The target is a DUF1830 domain-containing protein from Cyanophyceae.

Target sequence: MAQMSAALFDERFEQILCGYVNTTRQVQILRIANPISSWFERVIFPGQRILFFALPITYLEIYSSEIPSTVLMDKILCDRLRINS

Starting nanobody, numbered sequentially along the chain: EVQLLESGGGEVQPGGSLRLSCAASGFTVSSSIMSWYRQAPGKQREWVSTITRAGSRYYAESVKGRFTISRDNAKNTLYLQMSSLRAEDTAVYYCAKHRPGSVVLDEEDSEYWGQGTLVTVKP

Modelled complex:
């Protein structure tokens, strides 16, 4: 019984370690919304690096934090942000 | 009680090699995501390398090809083999244990840290 859960986990898409650097001069808000595994939201300052685990088929959303509201600036497939071993 | 103790630092000439050790107690190294970080004087702490529970290894671009992270489960110890050392590798090196289920690997998500071991690469 317990082995079935472990086997299913091993056969699913594996999360990868991703990296992103805010190379702009503006503050960014990063989001991943993944109802299956994980979710985060982080404010990233110019030059700041963030490391995170994500499924390769999900997207990192990058928002501008401009006043008066945030604007979606980019969506990047997480597989493209993969840090190779 | 969780404890991490780094060792193996020292002075070395450019191009030299060192192996850092991080002896762990209070948990099993292979059951956690483990990382090395370093901090040069006056600089922010920077990520160096991570090994996952499954054994996947990741490296910062600045050290890729020169550093190797590994672990010895029998000794419950994490290692960082450093080779082709450069002056810019001079720093205090820290090992870190990340929280179970952590998604983001930044300093705030590191659960426990060692006291650090100094590596000095002579100019």

Every structure and binding effect described here is predicted by computation rather than measured.

## Trial 1

In the binder's CDR2, Ser56 grazes target Glu14, and Tyr58 rests against target Leu17 and Ile83. In CDR3, Val104 contacts target Phe40, Arg42 and Ile50, while Leu105 touches target Leu17 and Phe53 and shares a backbone hydrogen bond with target Leu51. Would a variant with S56K, Y58F, V104Y and L105R be preferred over the starting design?

No, the starting design is predicted to bind better and remains the current lead. The variant cannot be placed reliably on the target. A charged arginine among hydrophobic side chains is a plausible cause, but any of the four mutations could contribute.

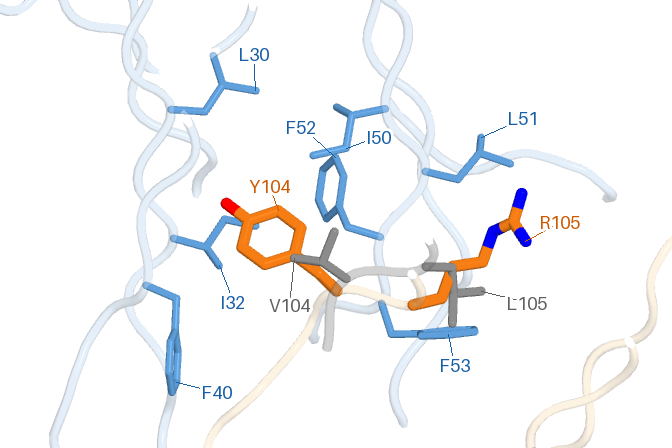
V104Y and L105R near target Phe40, Ile50, Leu51 and Phe53, with old side chains gray, new ones orange and target residues blue. Throughout, dashed lines are the polar contacts of just the one model drawn; a bond that most other predictions lack is treated as absent in the text.

## Trial 2

Consider R57F, Y58W, V104L and D109Y. Binder Arg57 brushes target Ser85, Tyr58 and Val104 make the contacts just described, and Asp109 has no steady partner. Do these mutations raise, lower or preserve binding?

They lower predicted binding, and no dependable pose emerges. Larger side chains at 58 and 104 may crowd the interface, though neither is tested alone.

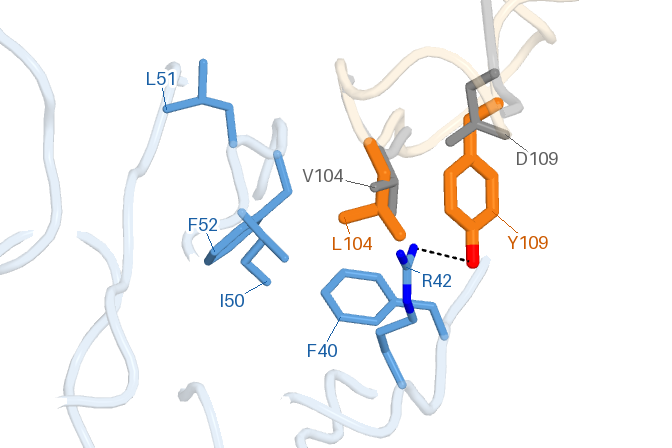
V104L and D109Y, with target Phe40, Arg42 and Ile50.

## Trial 3

S56R, R57T and Y58N alter the CDR2 stretch facing target Glu14, Ser85, Leu17 and Ile83. V103G replaces a binder valine that touches target Phe40 and pairs its backbone with target Phe53. Would you keep the combination or drop it?

Drop it; modelled binding suffers, and the binding geometry is uncertain. Losing the ring at 58 could cost packing, and glycine could make CDR3 too flexible.

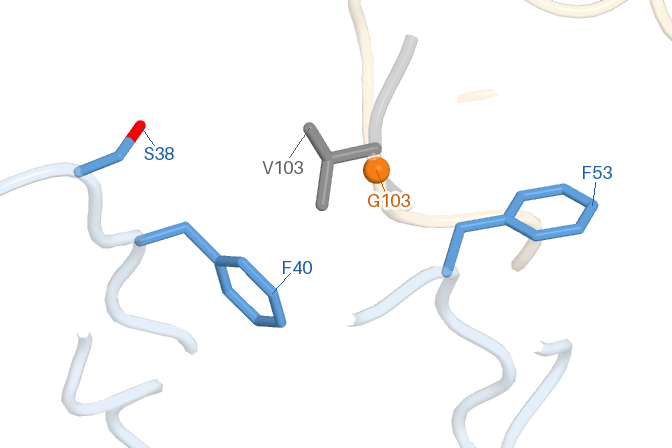
V103G beside target Ser38, Phe40 and Phe53.

## Trial 4

Y58H and L105M replace two binder residues that both lean on target Leu17. Does the pair improve binding, or is it a liability?

It is a predicted liability, with no trustworthy complex to inspect. Histidine is smaller and more polar than tyrosine, and methionine is more flexible than leucine, so either might fit this hydrophobic patch less well.

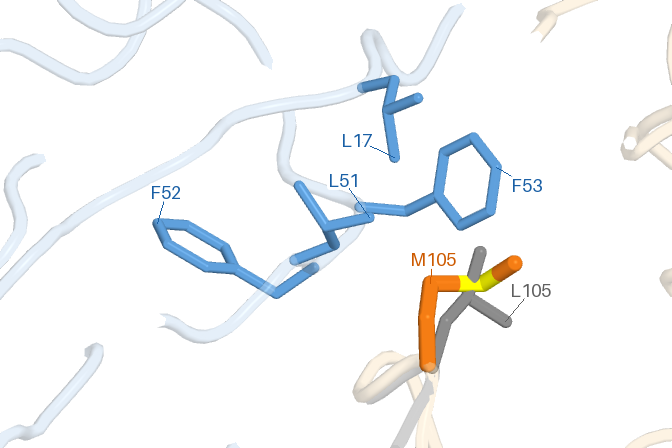
L105M among target Leu17, Leu51 and Phe53.

## Trial 5

Y58T removes only the binder ring that covers target Leu17 and Ile83. Would this variant be preferred over the current lead?

No, the lead is expected to bind better, and the variant's placement is unresolved. This single mutation shows that position 58 matters in its own right. Threonine retains a hydroxyl but probably lacks the reach to cover the same surface.

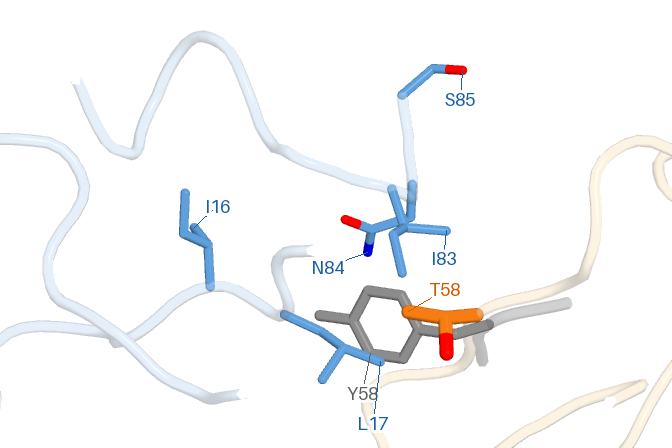
Y58T near target Leu17 and Ile83.

## Trial 6

Consider Y58D, at the same contact with target Leu17 and Ile83. Does it raise, lower or preserve binding?

It lowers computed binding, again without a reliable pose. Aspartate is costly to strip of water beside nonpolar residues, but since uncharged threonine also loses, the missing tyrosine packing is the simpler explanation.

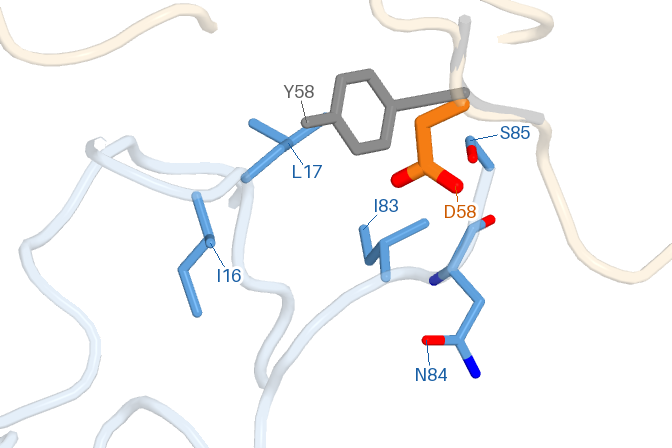
Y58D laid onto the earlier design's pose, near target Leu17 and Ile83.

## Trial 7

V103T puts a hydroxyl in place of one methyl on the binder valine touching target Phe40. Would you keep it or drop it?

Either way; predicted binding hardly shifts, so the lead stands. Thr103 gives up the Phe40 contact but retains the backbone hydrogen bond to target Phe53, suggesting that the main chain matters more here than side-chain packing.

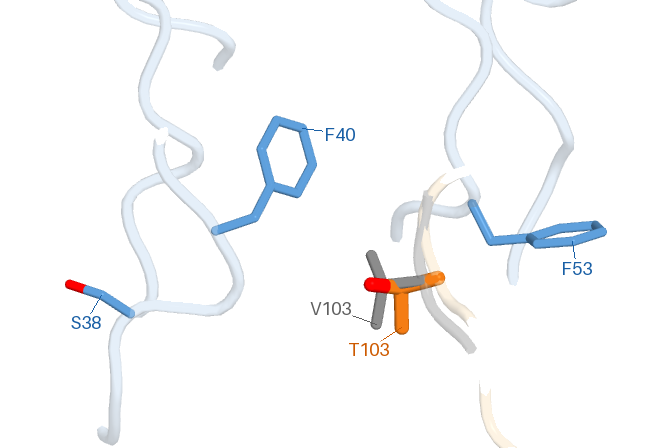
V103T beside target Ser38, Phe40 and Phe53.

## Trial 8

Binder Leu105 lies against target Leu17 and Phe53 and pairs its backbone with target Leu51. Does L105I improve binding, or is it a liability?

It improves predicted binding and becomes the current lead. Ile105 holds the backbone bond and the Phe53 contact, and packs against Leu51 instead of Leu17. Beta-branched residues favor an extended backbone, which may suit pairing with this target strand. The gain comes even though binder Asp106 loses its salt bridge to target Arg42.

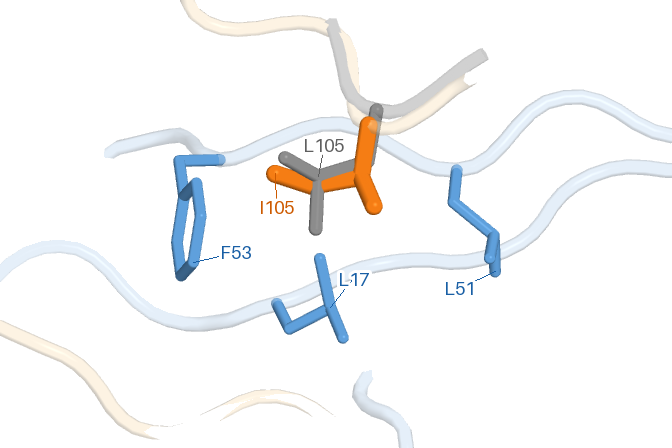
L105I among target Leu17, Leu51 and Phe53.

## Trial 9

Binder Asp106 now has no stable contact with the target. Would the D106N variant be preferred over the current lead?

No; neither is predicted to bind better, and Asp106 stays. Asn106 also finds no partner, so the charge seems dispensable here. Elsewhere, target Phe53 trades its contact with binder Ile33 for one with binder Tyr58.

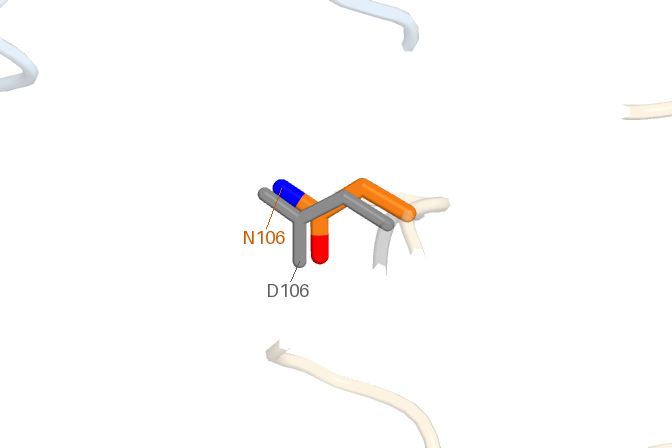
D106N, with no target residue close enough to draw.

## Trial 10

Consider I33L, at a binder CDR1 residue resting on target Phe53. Does it raise, lower or preserve binding?

It sharply lowers modelled binding. Leu33 still touches Phe53, but the pose shifts: binder Thr50 and Tyr58 also meet that ring, and binder Asp106 regains its bridge to target Arg42. These added contacts do not explain the loss. Perhaps leucine's different branching seats the binder less favorably.

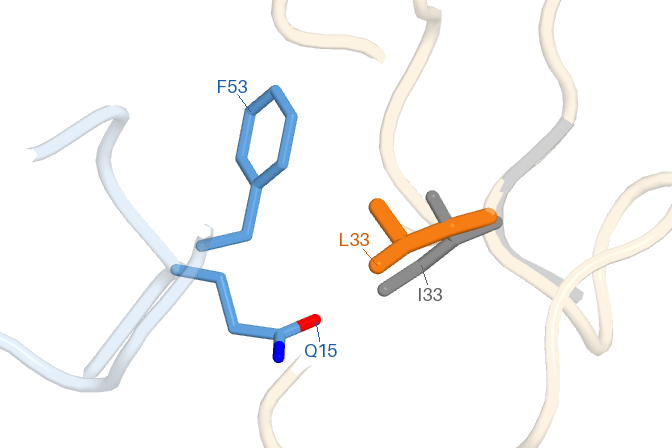
I33L near target Gln15 and Phe53, with the old binder laid onto the new pose.

## Trial 11

H98L changes a CDR3 residue with no steady target contact, while I105V trims the side chain against target Leu51 and Phe53. Would you keep this variant or drop it?

Keep it; predicted binding improves, and both mutations enter the current lead. Val105 preserves the backbone bond and Phe53 contact but loses the Leu51 packing, and Leu98 makes no lasting contact. The contacts offer no clear reason for the gain. Leu98 might help shape the loop, but its effect is not isolated.

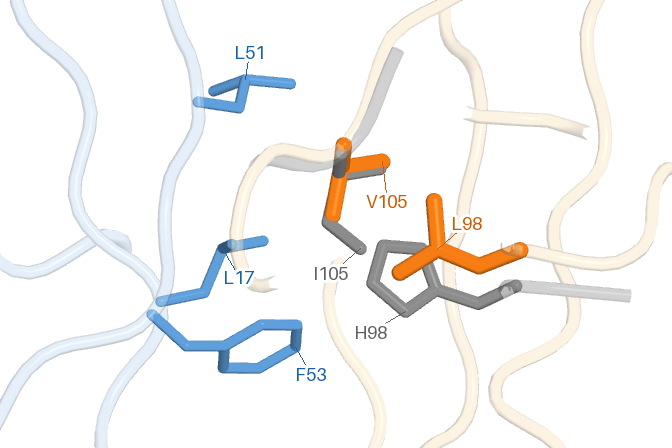
I105V and H98L, with target Leu17, Leu51 and Phe53.

## Trial 12

In the current lead, Ala54 has no consistent target contact and Tyr58 sits on target Leu17. Does A54V with Y58F improve binding, or is it a liability?

It is a large liability in the prediction. Val54 finds no partner, while Phe58 touches target Ile16, Leu17 and Phe53, so lost packing is not the evident cause. Either the missing hydroxyl or the added bulk at 54 could be responsible.

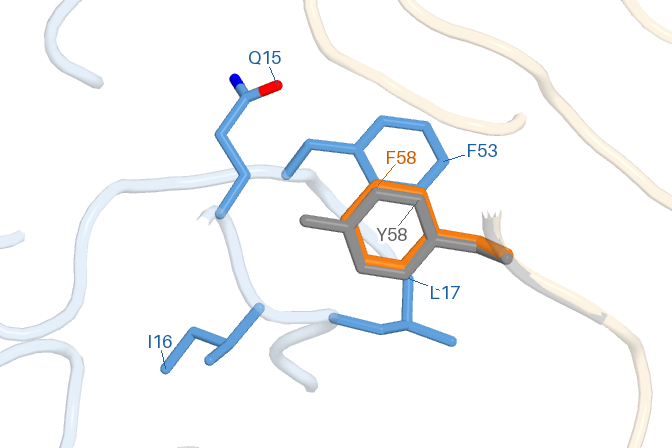
Y58F near target Ile16, Leu17 and Phe53, with the old binder laid onto the new pose.

## Trial 13

Binder Ser56 now lacks a steady contact, and Arg57 only skims target Ser85. Would a variant with S56T and R57E be preferred over the current lead?

No; computed binding is about equal, and the lead is unchanged. Neither new residue engages the target, which probably explains why even a charge reversal is tolerated.

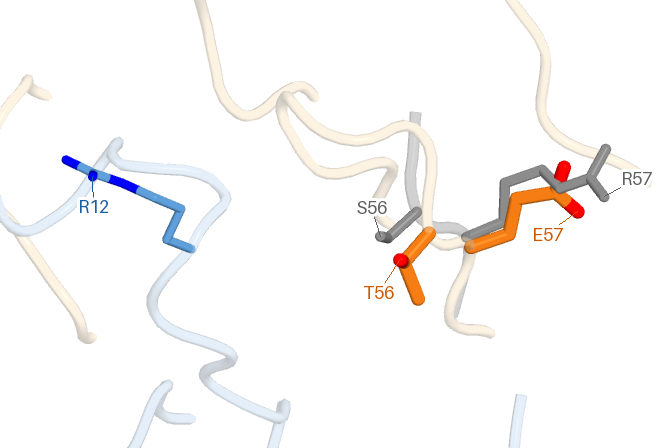
R57E and S56T, with target Arg12.

## Trial 14

Consider S56F, Y58I, V103L and D109I. In the lead, Ser56 is unengaged, Tyr58 touches target Leu17, Val103 contacts target Phe40 and Phe53, and Asp109 now forms a salt bridge with target Arg42. Is binding raised, lowered or preserved?

Predicted binding falls steeply, and no convincing pose remains. Removing both the tyrosine and the salt bridge is a likely reason, though the four effects cannot be separated.

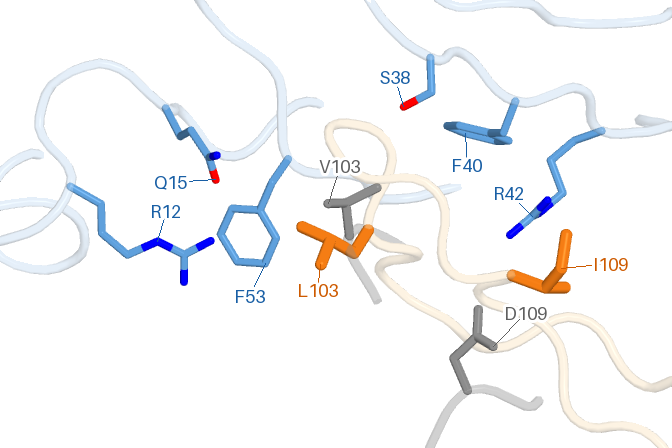
V103L and D109I, with target Phe40, Arg42 and Phe53.

## Trial 15

R57Y and D109W replace the binder's glancing contact with target Ser85 and its salt bridge to target Arg42. Would you keep the pair or drop it?

Drop it; modelled binding suffers badly. Tyr57 still just brushes Ser85, and Trp109 has no steady partner. The pose shifts, bringing binder Ile33 to target Gln15 and binder Thr50 to target Phe53, while binder Thr52 leaves that ring to hydrogen-bond with target Glu14. Since position 57 tolerates glutamate, the lost charge pair at 109 is the stronger suspect.

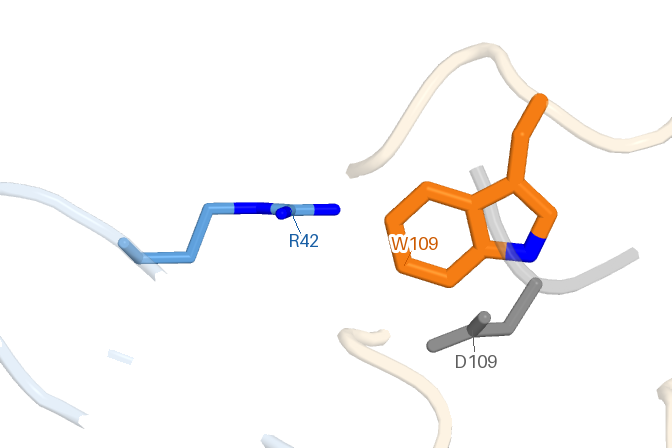
D109W and target Arg42, with the old binder laid onto the new pose.

## Trial 16

R57T and Y59L change binder residues touching target Ser85, while V103I and V105P change those paired with the backbone of target Phe53 and Leu51. Does the set improve binding, or is it a liability?

It is a severe predicted liability, leaving the complex poorly defined. Proline has no amide hydrogen to donate and fits strands poorly, so it may break the pairing, although the other mutations could contribute.

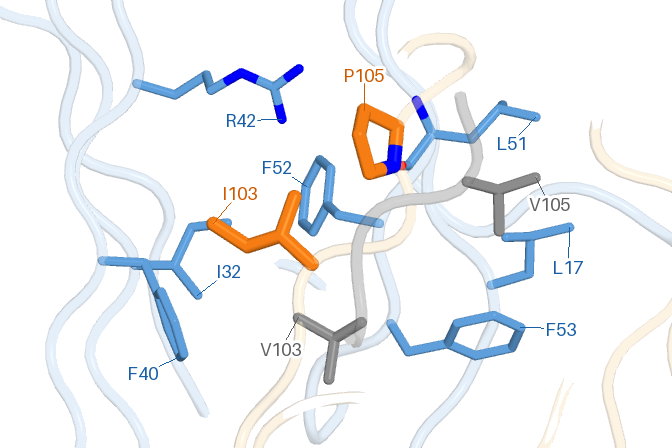
V103I and V105P near target Phe40, Leu51 and Phe53.

## Trial 17

Binder Val103 touches target Phe40 and Phe53, binder Val105 also touches Phe53, and binder Asp106 and Ser110 have no steady partners. Would a variant with V103N, V105I, D106N and S110M be preferred over the current lead?

Yes, it is predicted to bind better, and all four mutations are kept. Asn103 loses its packing but holds the backbone bond to target Phe53. Ile105 retains its own backbone bond and contacts target Leu17, Leu51 and Phe53. Asn106 hydrogen-bonds to the backbone of target Arg49 and Leu51 and rests on target Ile50, while Met110 stays unengaged. Binder Tyr58 replaces Ile33 against target Phe53, and binder Arg99 comes near the like-charged target Arg42.

More extensive bonding along the target strand may explain the gain. D106N alone is neutral in trial 9, however, so any benefit from it seems to depend on the surrounding sequence.

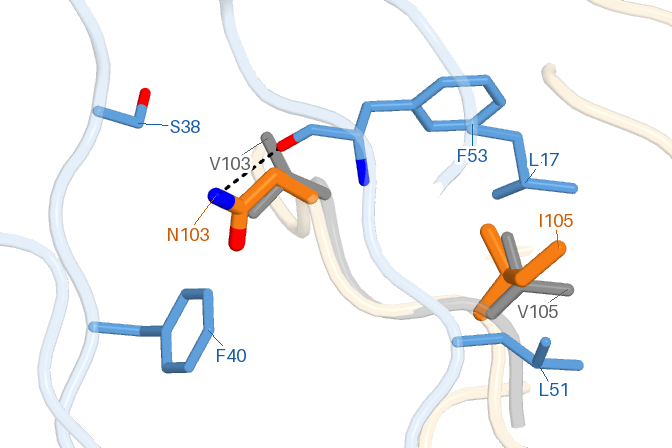
V103N and V105I, with target Leu17, Phe40, Leu51 and Phe53.

## What the predictions favor

The trial 17 variant is the best overall. It differs from the start by H98L, V103N, L105I, D106N and S110M and is predicted to bind far better, with moderate confidence in its interface.

Final sequence: EVQLLESGGGEVQPGGSLRLSCAASGFTVSSSIMSWYRQAPGKQREWVSTITRAGSRYYAESVKGRFTISRDNAKNTLYLQMSSLRAEDTAVYYCAKLRPGSNVINEEDMEYWGQGTLVTVKP

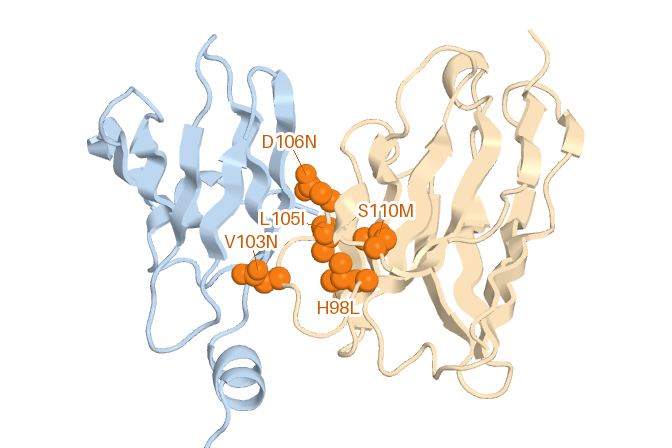
The final complex, with the target pale blue, the binder pale orange and side chains that differ from the start as orange spheres.

The predictions favor a CDR3 that pairs with a target strand, with binder positions 103 and 105 bonding to the backbone of target Phe53 and Leu51. Position 103 accepts a small polar side chain, while 105 suits a beta-branched hydrophobic one. Binder Val104 covers target Phe40, Arg42 and Ile50, and asparagine at 106 can extend the hydrogen bonding. Acidic residues at binder positions 108 and 109 complement target Arg42.

The target's hydrophobic patch of Leu17, Leu51 and Phe53 is also covered by binder Trp47, Thr52 and Tyr58, while binder Lys64 bonds to the backbone of target Asn84. Tyrosine is the favored residue at 58, as every variant replacing it ranks lower. Leucine at 33 is best avoided. On the less direct evidence of combined mutations, so are proline or arginine at 105, larger side chains at 104 and loss of the acid at 109.